# Refining a helical minibinder against a Bacteroidota dioxygenase-domain protein

The target was a prolyl 4-hydroxylase alpha subunit Fe(2+) 2OG dioxygenase domain-containing protein from Bacteroidota, and the starting design was an 84-residue minibinder.

Target sequence: MSSPTPAIFWPHSEHWSVKIPLKTSHYRMPSMNEKGYVVLKTLNLDHIPASEWENLTYMDWKSGGDTNFAPLASCDGTNECKGFWENGKTDKDAIFTPNSELCPNLMEYIKSIPANFGRVRIIRLEPQTHDQAIRSVHRDDNNRLNPEDEGWVVRMWIELTDNPDSYMLLYDSDENNLPIKESEARVPMQKGSHFIVDSQRLWHVGVHNGTKSRYAAIISVESSPELEQWVQSKK

Starting design: MSEILAEILKKLTLLNWLFEDMEDSESEEQIMELLEEISEDLIEFLEENPDLSDEELEEVMEMINEEFEDIEEEHGVDLEEFME

In silico complex, binder last:
Amino acid sequence: MSSPTPAIFWPHSEHWSVKIPLKTSHYRMPSMNEKGYVVLKTLNLDHIPASEWENLTYMDWKSGGDTNFAPLASCDGTNECKGFWENGKTDKDAIFTPNSELCPNLMEYIKSIPANFGRVRIIRLEPQTHDQAIRSVHRDDNNRLNPEDEGWVVRMWIELTDNPDSYMLLYDSDENNLPIKESEARVPMQKGSHFIVDSQRLWHVGVHNGTKSRYAAIISVESSPELEQWVQSKK
Amino acid sequence: MSEILAEILKKLTLLNWLFEDMEDSESEEQIMELLEEISEDLIEFLEENPDLSDEELEEVMEMINEEFEDIEEEHGVDLEEFME
């Protein structure tokens, strides 16, 4: 006990409880508290031509993985993948890229979301079975440099292609930060499916049982009371 | 805990899941690939942590070996049969 008064006193003094400052933390949306994700109403994407995502130039994500992506918002606003942390930025301080100008109808929806944006990407995922996919289950580190008392960064998925036999796997963590098999949730990948997930809390991976490339938009957003109201309007 | 070691522990958990649900040769292939990844991650862990004391290294290796033994006992397997 460094100075002010004994930390463990039997019984605990009212003096002690008044003097201990409350620890501050990031703002988190109430919609996310219980499950760590919220499924929104399915979008009608019929007005958006598939060329908006099919005609982008995709880059391979390190190590020759089966996931490719095209940035619509990035650290410096280029179509290149530069690190946010190496440039002193958080995953809510992105700049829209030239690719975003090629997706005007998709971007109209994305920009309607009342949030500060981090990474916005279109991903292209080739078919992979459940057993193949599970080896890549992971959690993100979106909030590495996110200052205290600011909004917790979460991510939205929007399915751009129709994949009725495919799903996102989600798992919570045990006390050792390992995924809990029995906590499994599956979010379907029908065209226009979209959901918001605390991707730093939940282990996640996509299972793509289809025969064609799956395309989805992934959008990092800062949590706020305004975004919570928007989420409630879209449930 | 280092990021690589946390990754190894996660993969050991997933290895257990693959054995629980093992049905066919694809499951066996994914088990074999996951064991290879664990071995590669352990090598990377050692390369990135050259200053570990002998005691620290023994603790890490014992923890990993204990998880392998638990998997072998629970599922009645010999993990060396999946490694090449």

Nothing was measured at the bench: all structures and effects on binding were computed.

On binder helix 1, Lys10 hydrogen-bonded to the backbone of target Val137 and lay against target Pro179 and Trp203. Binder Leu14 and Trp17 covered a largely hydrophobic patch around target Ile134, while binder Glu20 and Asp21 formed salt bridges with target Lys181. From helix 2, binder Gln30, Glu33 and Glu37 gathered around target Arg135.

Each variant was made from, and compared with, the best design so far, called the incumbent. All mutations were in the binder.

## 1. Leu18 to His, Gln30 to Asp, Glu33 to Ile

These mutations were evaluated for their effect on binding, and the prediction was unfavorable. His18 lost the leucine's contact with target Asp131, and Ile33 touched target Arg135 without the former salt bridge. Binder Asp30 paired with that arginine but sat near target Asp131, as did binder Glu26 in the shifted pose. Repulsion between acids may have contributed. The starting design remained the incumbent.

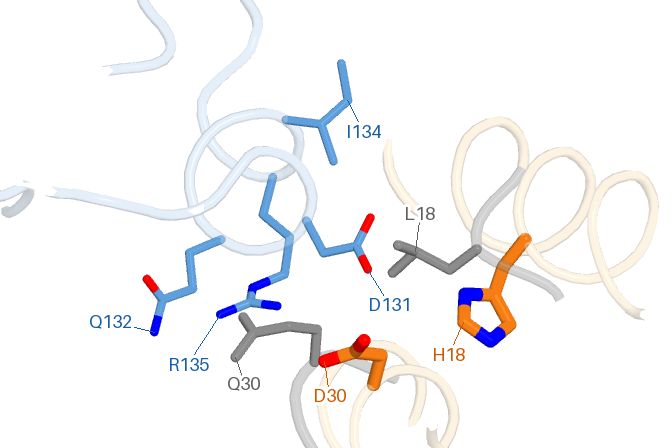
Gln30 to Asp and Leu18 to His, with old side chains gray, new ones orange, and target Asp131 and Arg135 among the blue residues. Throughout, dashed lines are the polar contacts of just the one model drawn; only those that persist from model to model count as bonds in the text.

## 2. Thr13 to Tyr, Leu14 to Asp, Glu37 to Gln

The predicted interaction with the target suffered greatly, and the variant could not be placed reliably. Leu14 had rested against target Ile134, Arg135 and Val137, where burying an acid would probably be costly. Gln37 also lacked the charge that had paired with target Arg135.

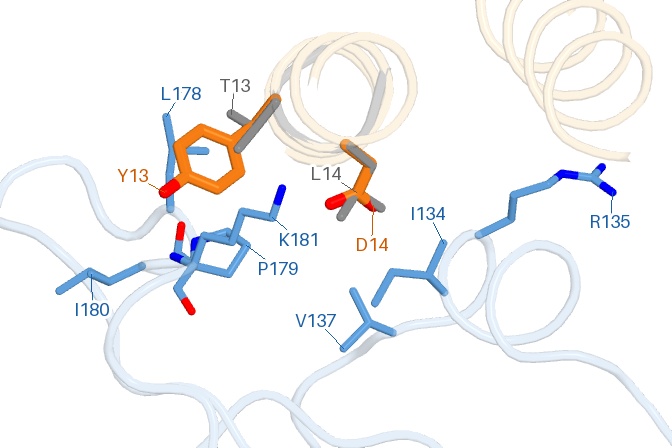
Leu14 to Asp and Thr13 to Tyr, overlaid on the incumbent's pose near target Ile134, Val137 and Pro179.

## 3. Thr13 to Trp, Trp17 to Asn, Glu33 to Gln

For modelled binding, this combination was very harmful. The pose shifted, and Trp13 reached target Ile134, Tyr171 and Pro179, which binder Trp17 had covered. Asn17 only grazed the surface, and Gln33 let go of target Arg135. A tryptophan one turn earlier apparently could not offset these losses.

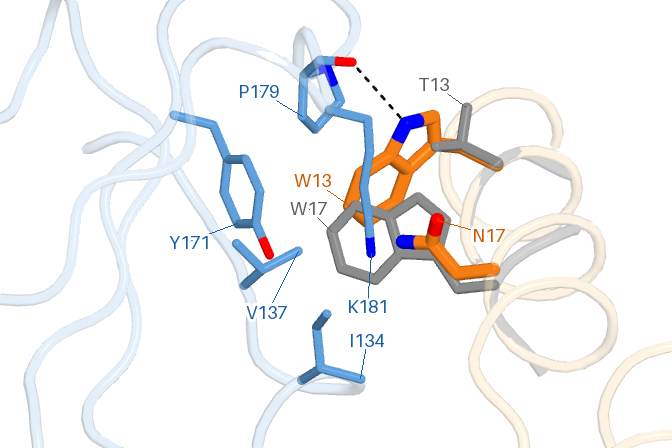
Trp17 to Asn and Thr13 to Trp in the new pose, near target Ile134, Tyr171 and Pro179.

## 4. Lys10 to Asn, Thr13 to Asn, Glu33 to Trp

The computed verdict on these mutations was strongly unfavorable. No dependable pose emerged, leaving only the old contacts as clues. Asn10 was probably too short to reach the backbone of target Val137, and Trp33 could not form a salt bridge with target Arg135.

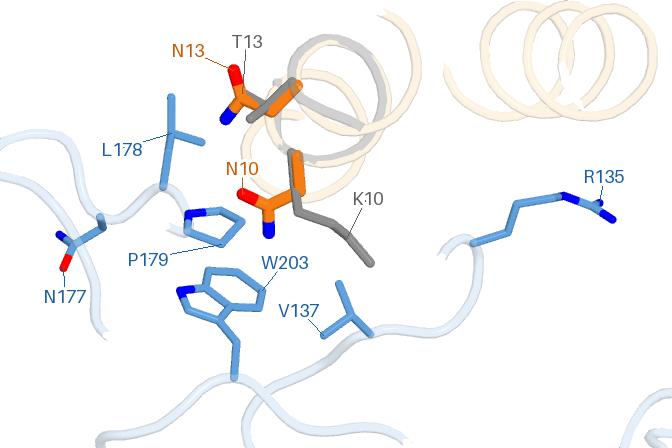
Lys10 to Asn and Thr13 to Asn, overlaid on the incumbent's pose near target Val137, Pro179 and Trp203.

## 5. Leu9 to Ile, Thr13 to Leu, Glu20 to Arg

This variant's predicted interaction suffered badly, and its placement was uncertain. Leu9 and Thr13 had only brushed the target, whereas Glu20 had paired with target Lys181. Reversing that charge was a plausible cause, though it was not tested alone.

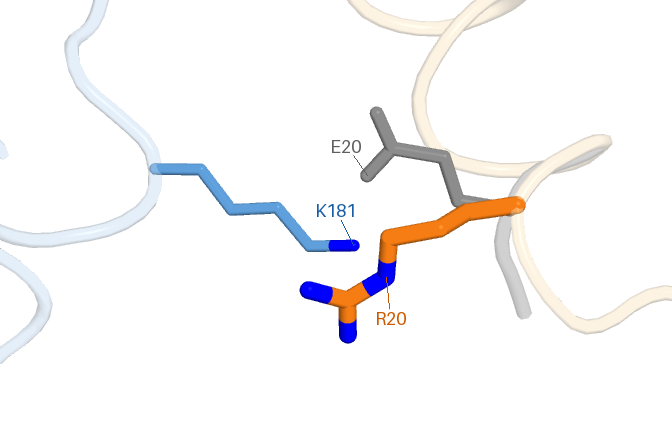
Glu20 to Arg, overlaid on the incumbent's pose beside target Lys181.

## 6. Glu26 to Pro, Glu33 to Gln, Glu37 to Val

For binding, these mutations were predicted to be very damaging, and no convincing pose was found. They removed the side chain that had hydrogen-bonded to target Thr129, along with the acids facing target Arg135. Helix 2 probably lost much of its polar hold.

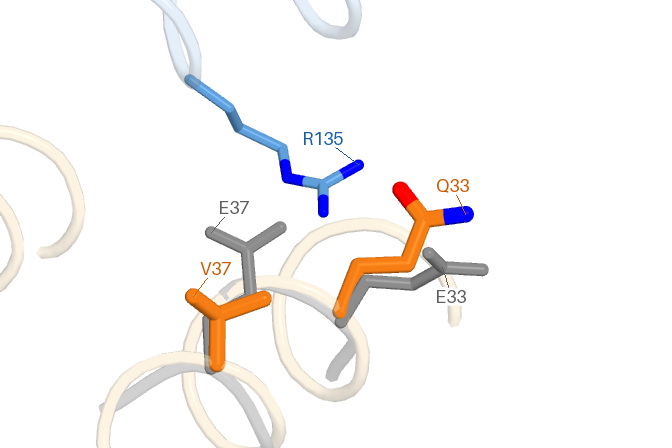
Glu33 to Gln and Glu37 to Val, overlaid on the incumbent's pose beside target Arg135.

## 7. Thr13 to Trp, Leu34 to Ala, Glu37 to Lys

When this set was evaluated, the prediction was sharply unfavorable, with no trustworthy pose. Lys37 put a positive charge where glutamate had paired with target Arg135. Thr13 and Leu34 had made only glancing contacts, but a bulky Trp13 may have crowded the interface.

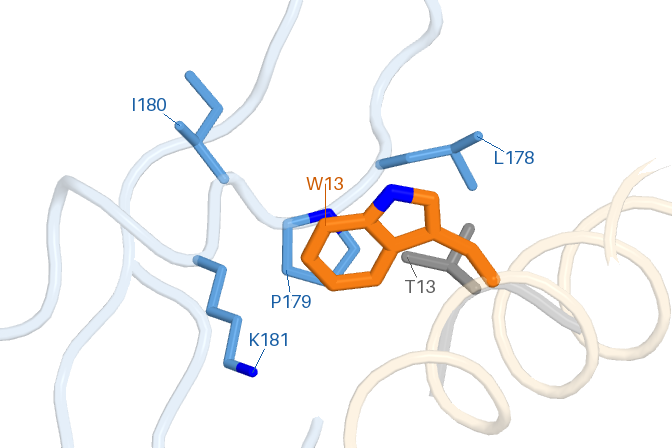
Thr13 to Trp, overlaid on the incumbent's pose near target Leu178 and Pro179.

## 8. Leu9 to Phe, Leu18 to Val, Ser27 to Glu

The modelled interaction suffered heavily in this variant. Phe9 found target Ile8 in a shifted pose, but Val18 and Glu27 lost their predecessors' contacts with target Asp131, an acid likely to repel glutamate. Binder Trp17 also slipped off target Ile134.

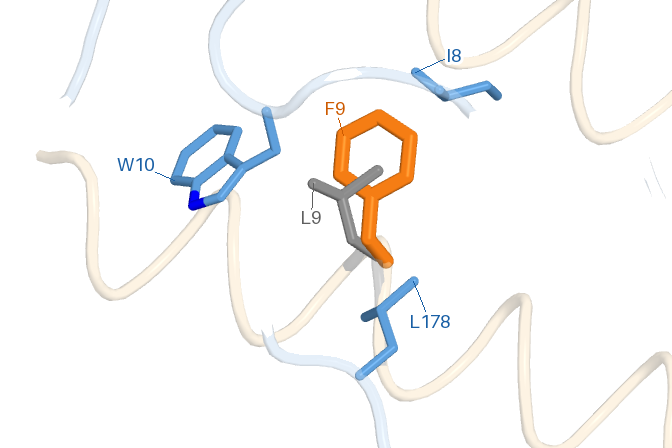
Leu9 to Phe in the new pose, with target Ile8, Trp10 and Leu178.

## 9. Ser2 to Asp, Leu14 to Val, Ser27 to Thr

For predicted binding, these mutations were beneficial, and the variant became the incumbent. Val14 kept the leucine's contact with target Ile134 but not those with target Arg135 and Val137. Thr27 preserved the hydrogen bond to target Asp131, Asp2 made no lasting contact, and binder Leu34 settled against target Arg135. These contacts did not clearly explain the gain.

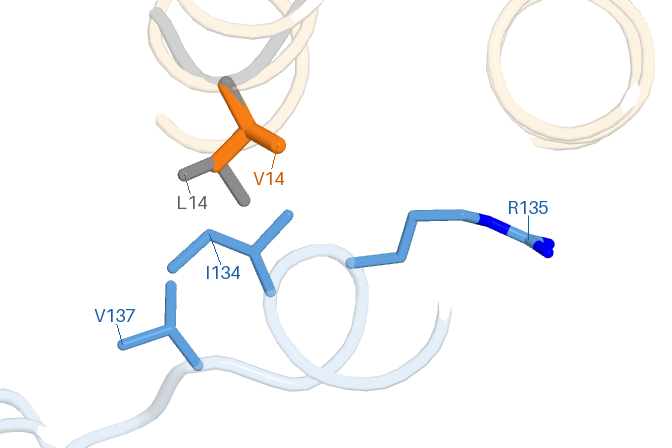
Leu14 to Val in the new pose, with target Ile134, Arg135 and Val137.

## 10. Trp17 to His, Gln30 to Ser, Leu34 to Trp

Against the new incumbent, the computed call was strongly unfavorable, and the pose was unresolved. Histidine offered less surface than tryptophan for target Ile134, Tyr171 and Pro179. Ser30 may have fallen short of glutamine's hydrogen bond to target Arg135, while Trp34 may have crowded that arginine.

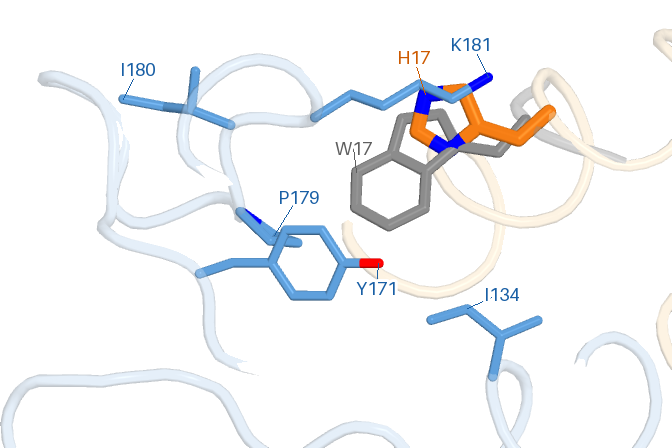
Trp17 to His, overlaid on the incumbent's pose near target Ile134, Tyr171 and Pro179.

## 11. Glu3 to Tyr, Lys10 to Gly, Glu67 to Arg

The interaction was predicted to suffer severely. As the pose moved, Tyr3 met target Asp141, Arg67 only skimmed target Leu178, and binder Glu33 lost its salt bridge. Gly10 gave up lysine's packing and its hydrogen bond to target Val137, and glycine also tends to destabilize helices.

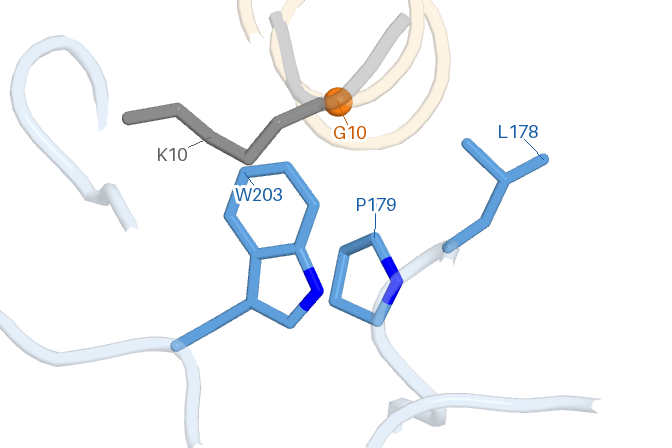
Lys10 to Gly in the new pose, with target Leu178, Pro179 and Trp203.

## 12. Thr13 to Val, Leu34 to Ala, Glu67 to Ile

For modelled binding, this combination was helpful, and all three mutations were carried forward. Val13, with a methyl in place of threonine's hydroxyl, added target Trp10 and Leu178 to its contact with target Pro179. On helix 3, Ile67 nestled against target Trp10 and Pro11.

The shifted pose also brought binder Leu9 and Leu12 onto that patch. The extra hydrophobic packing plausibly outweighed the losses at target Arg135, which binder Ala34 scarcely reached and binder Glu33 no longer held by a salt bridge.

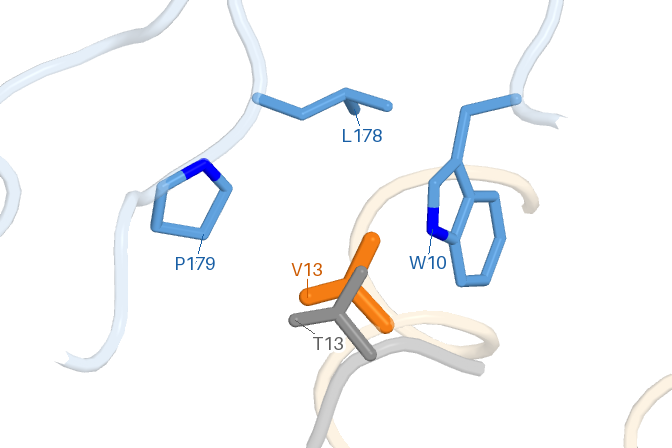
Thr13 to Val, with target Trp10, Leu178 and Pro179.

## 13. Glu3 to Asp, Leu18 to Glu, Glu26 to Tyr

These mutations drew a very unfavorable prediction and yielded no reliable pose. Leu18 had lain against target Asp131, so glutamate there probably introduced repulsion. Tyr26 may also have disrupted the hydrogen bond to target Thr129, whereas Glu3 had been peripheral.

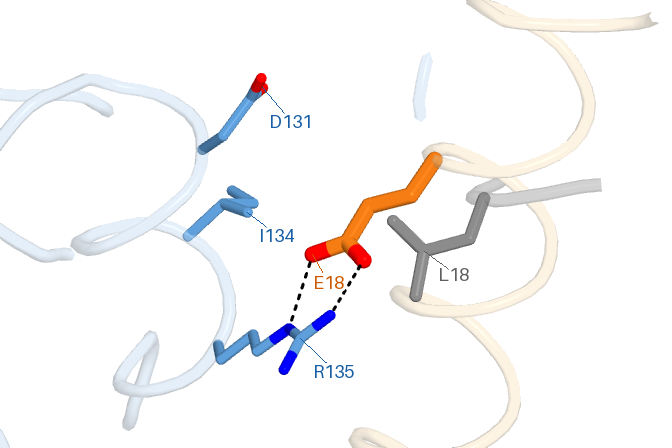
Leu18 to Glu, with target Asp131, Ile134 and Arg135.

## 14. Phe19 to Val, Glu23 to Lys, Glu26 to Asp

The predicted interaction was essentially unaffected, and the incumbent stayed. Positions 19 and 23 had no persistent target contact before or after. The shorter Asp26 lost target Thr129, while binder Asp24 no longer sat near target Asp131, so a lost hydrogen bond and eased repulsion may have cancelled out.

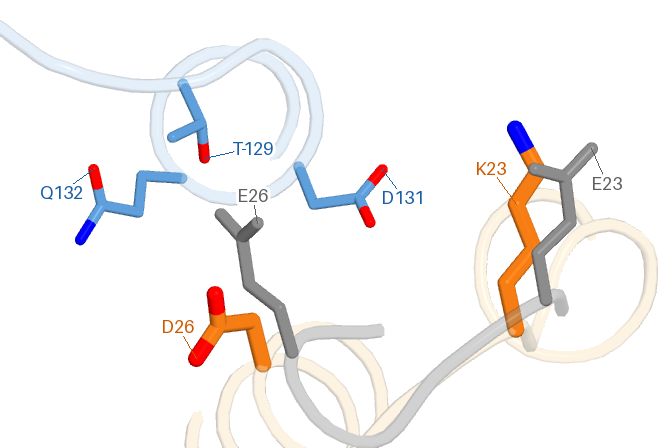
Glu26 to Asp and Glu23 to Lys, with target Thr129, Asp131 and Gln132.

## 15. Leu18 to Ala, Glu20 to Arg, Glu33 to Arg

For computed binding, this set was highly detrimental. Ala18 no longer reached target Asp131, Arg33 hardly touched the like-charged target Arg135, and binder Glu26 left target Thr129. Position 20 traded its salt bridge with target Lys181 for one with target Glu182, and binder Glu3 paired with target Arg144, evidently without making up the difference.

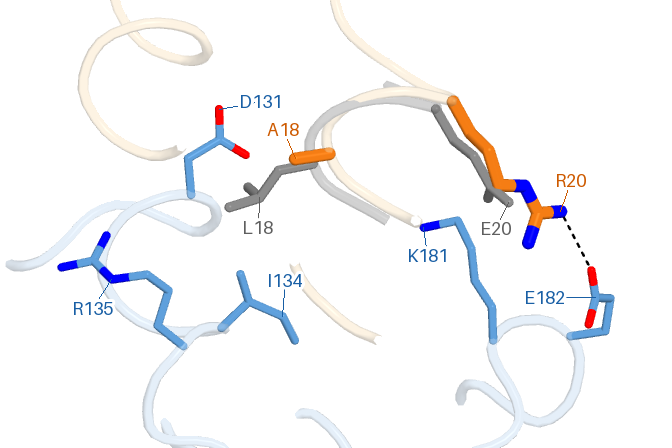
Glu20 to Arg and Leu18 to Ala, with target Asp131, Lys181 and Glu182.

## 16. Ala6 to Val, Val13 to Ile, Glu74 to Asp

The predicted effect of these mutations was unfavorable, and the incumbent was kept. Ile13 retained valine's partners, but Val6 lost alanine's contact with target Val18, and Asp74 lost a marginal touch. Binder Leu9 moved from target Pro11 to target Leu178, and binder Glu26 lost its hydrogen bond. Added bulk on helix 1 may have disturbed the fit.

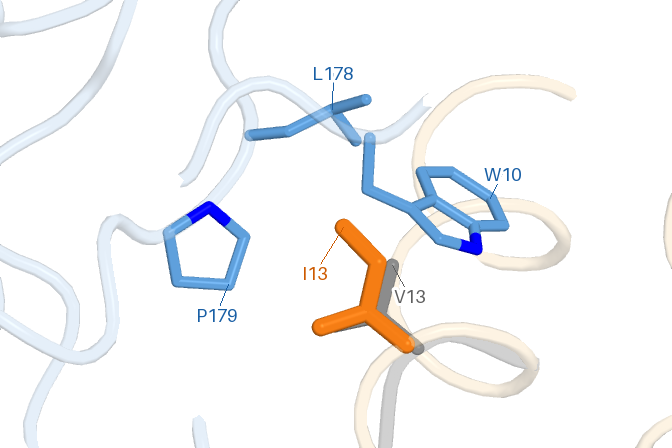
Val13 to Ile, with target Trp10, Leu178 and Pro179.

## What this target wants from a binder

The best design was variant 12, predicted to bind far better than the start. It carried Ser2 to Asp, Thr13 to Val, Leu14 to Val, Ser27 to Thr, Leu34 to Ala and Glu67 to Ile.

Final design: MDEILAEILKKLVVLNWLFEDMEDSETEEQIMEALEEISEDLIEFLEENPDLSDEELEEVMEMINEIFEDIEEEHGVDLEEFME

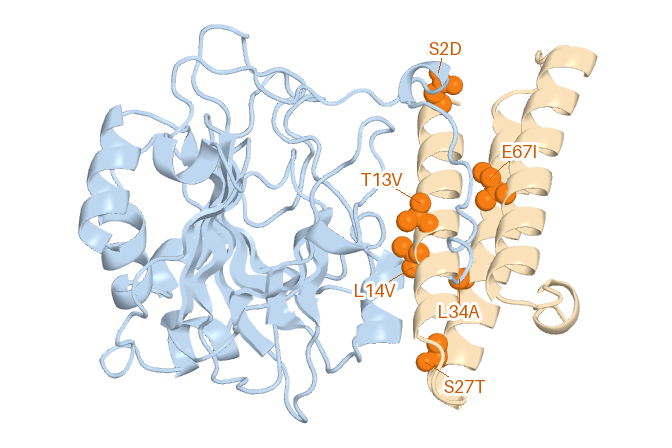
The final complex, with the target pale blue, the binder pale orange and side chains that differ from the start as orange spheres.

Because mutations came in groups, preferences at single positions remained inferences. On helix 1, the predictions favored a long Lys10 reaching the backbone of target Val137, a broad aromatic Trp17 over target Ile134, Tyr171 and Pro179, compact hydrophobic residues at 13 and 14, and leucine at 18. They also favored nonpolar coverage of target Trp10 and Pro11 from binder positions 9, 12 and 67.

Around this core, they favored acids at binder positions 20 and 21 for target Lys181, binder Gln30 and Glu37 for target Arg135, and a small hydroxyl side chain at 27 for target Asp131. They disfavored variants that shortened binder Lys10 or Trp17, put an aromatic at 13 or an acid at 14, added acids near target Asp131, or set positive charges opposite target Arg135 or Lys181.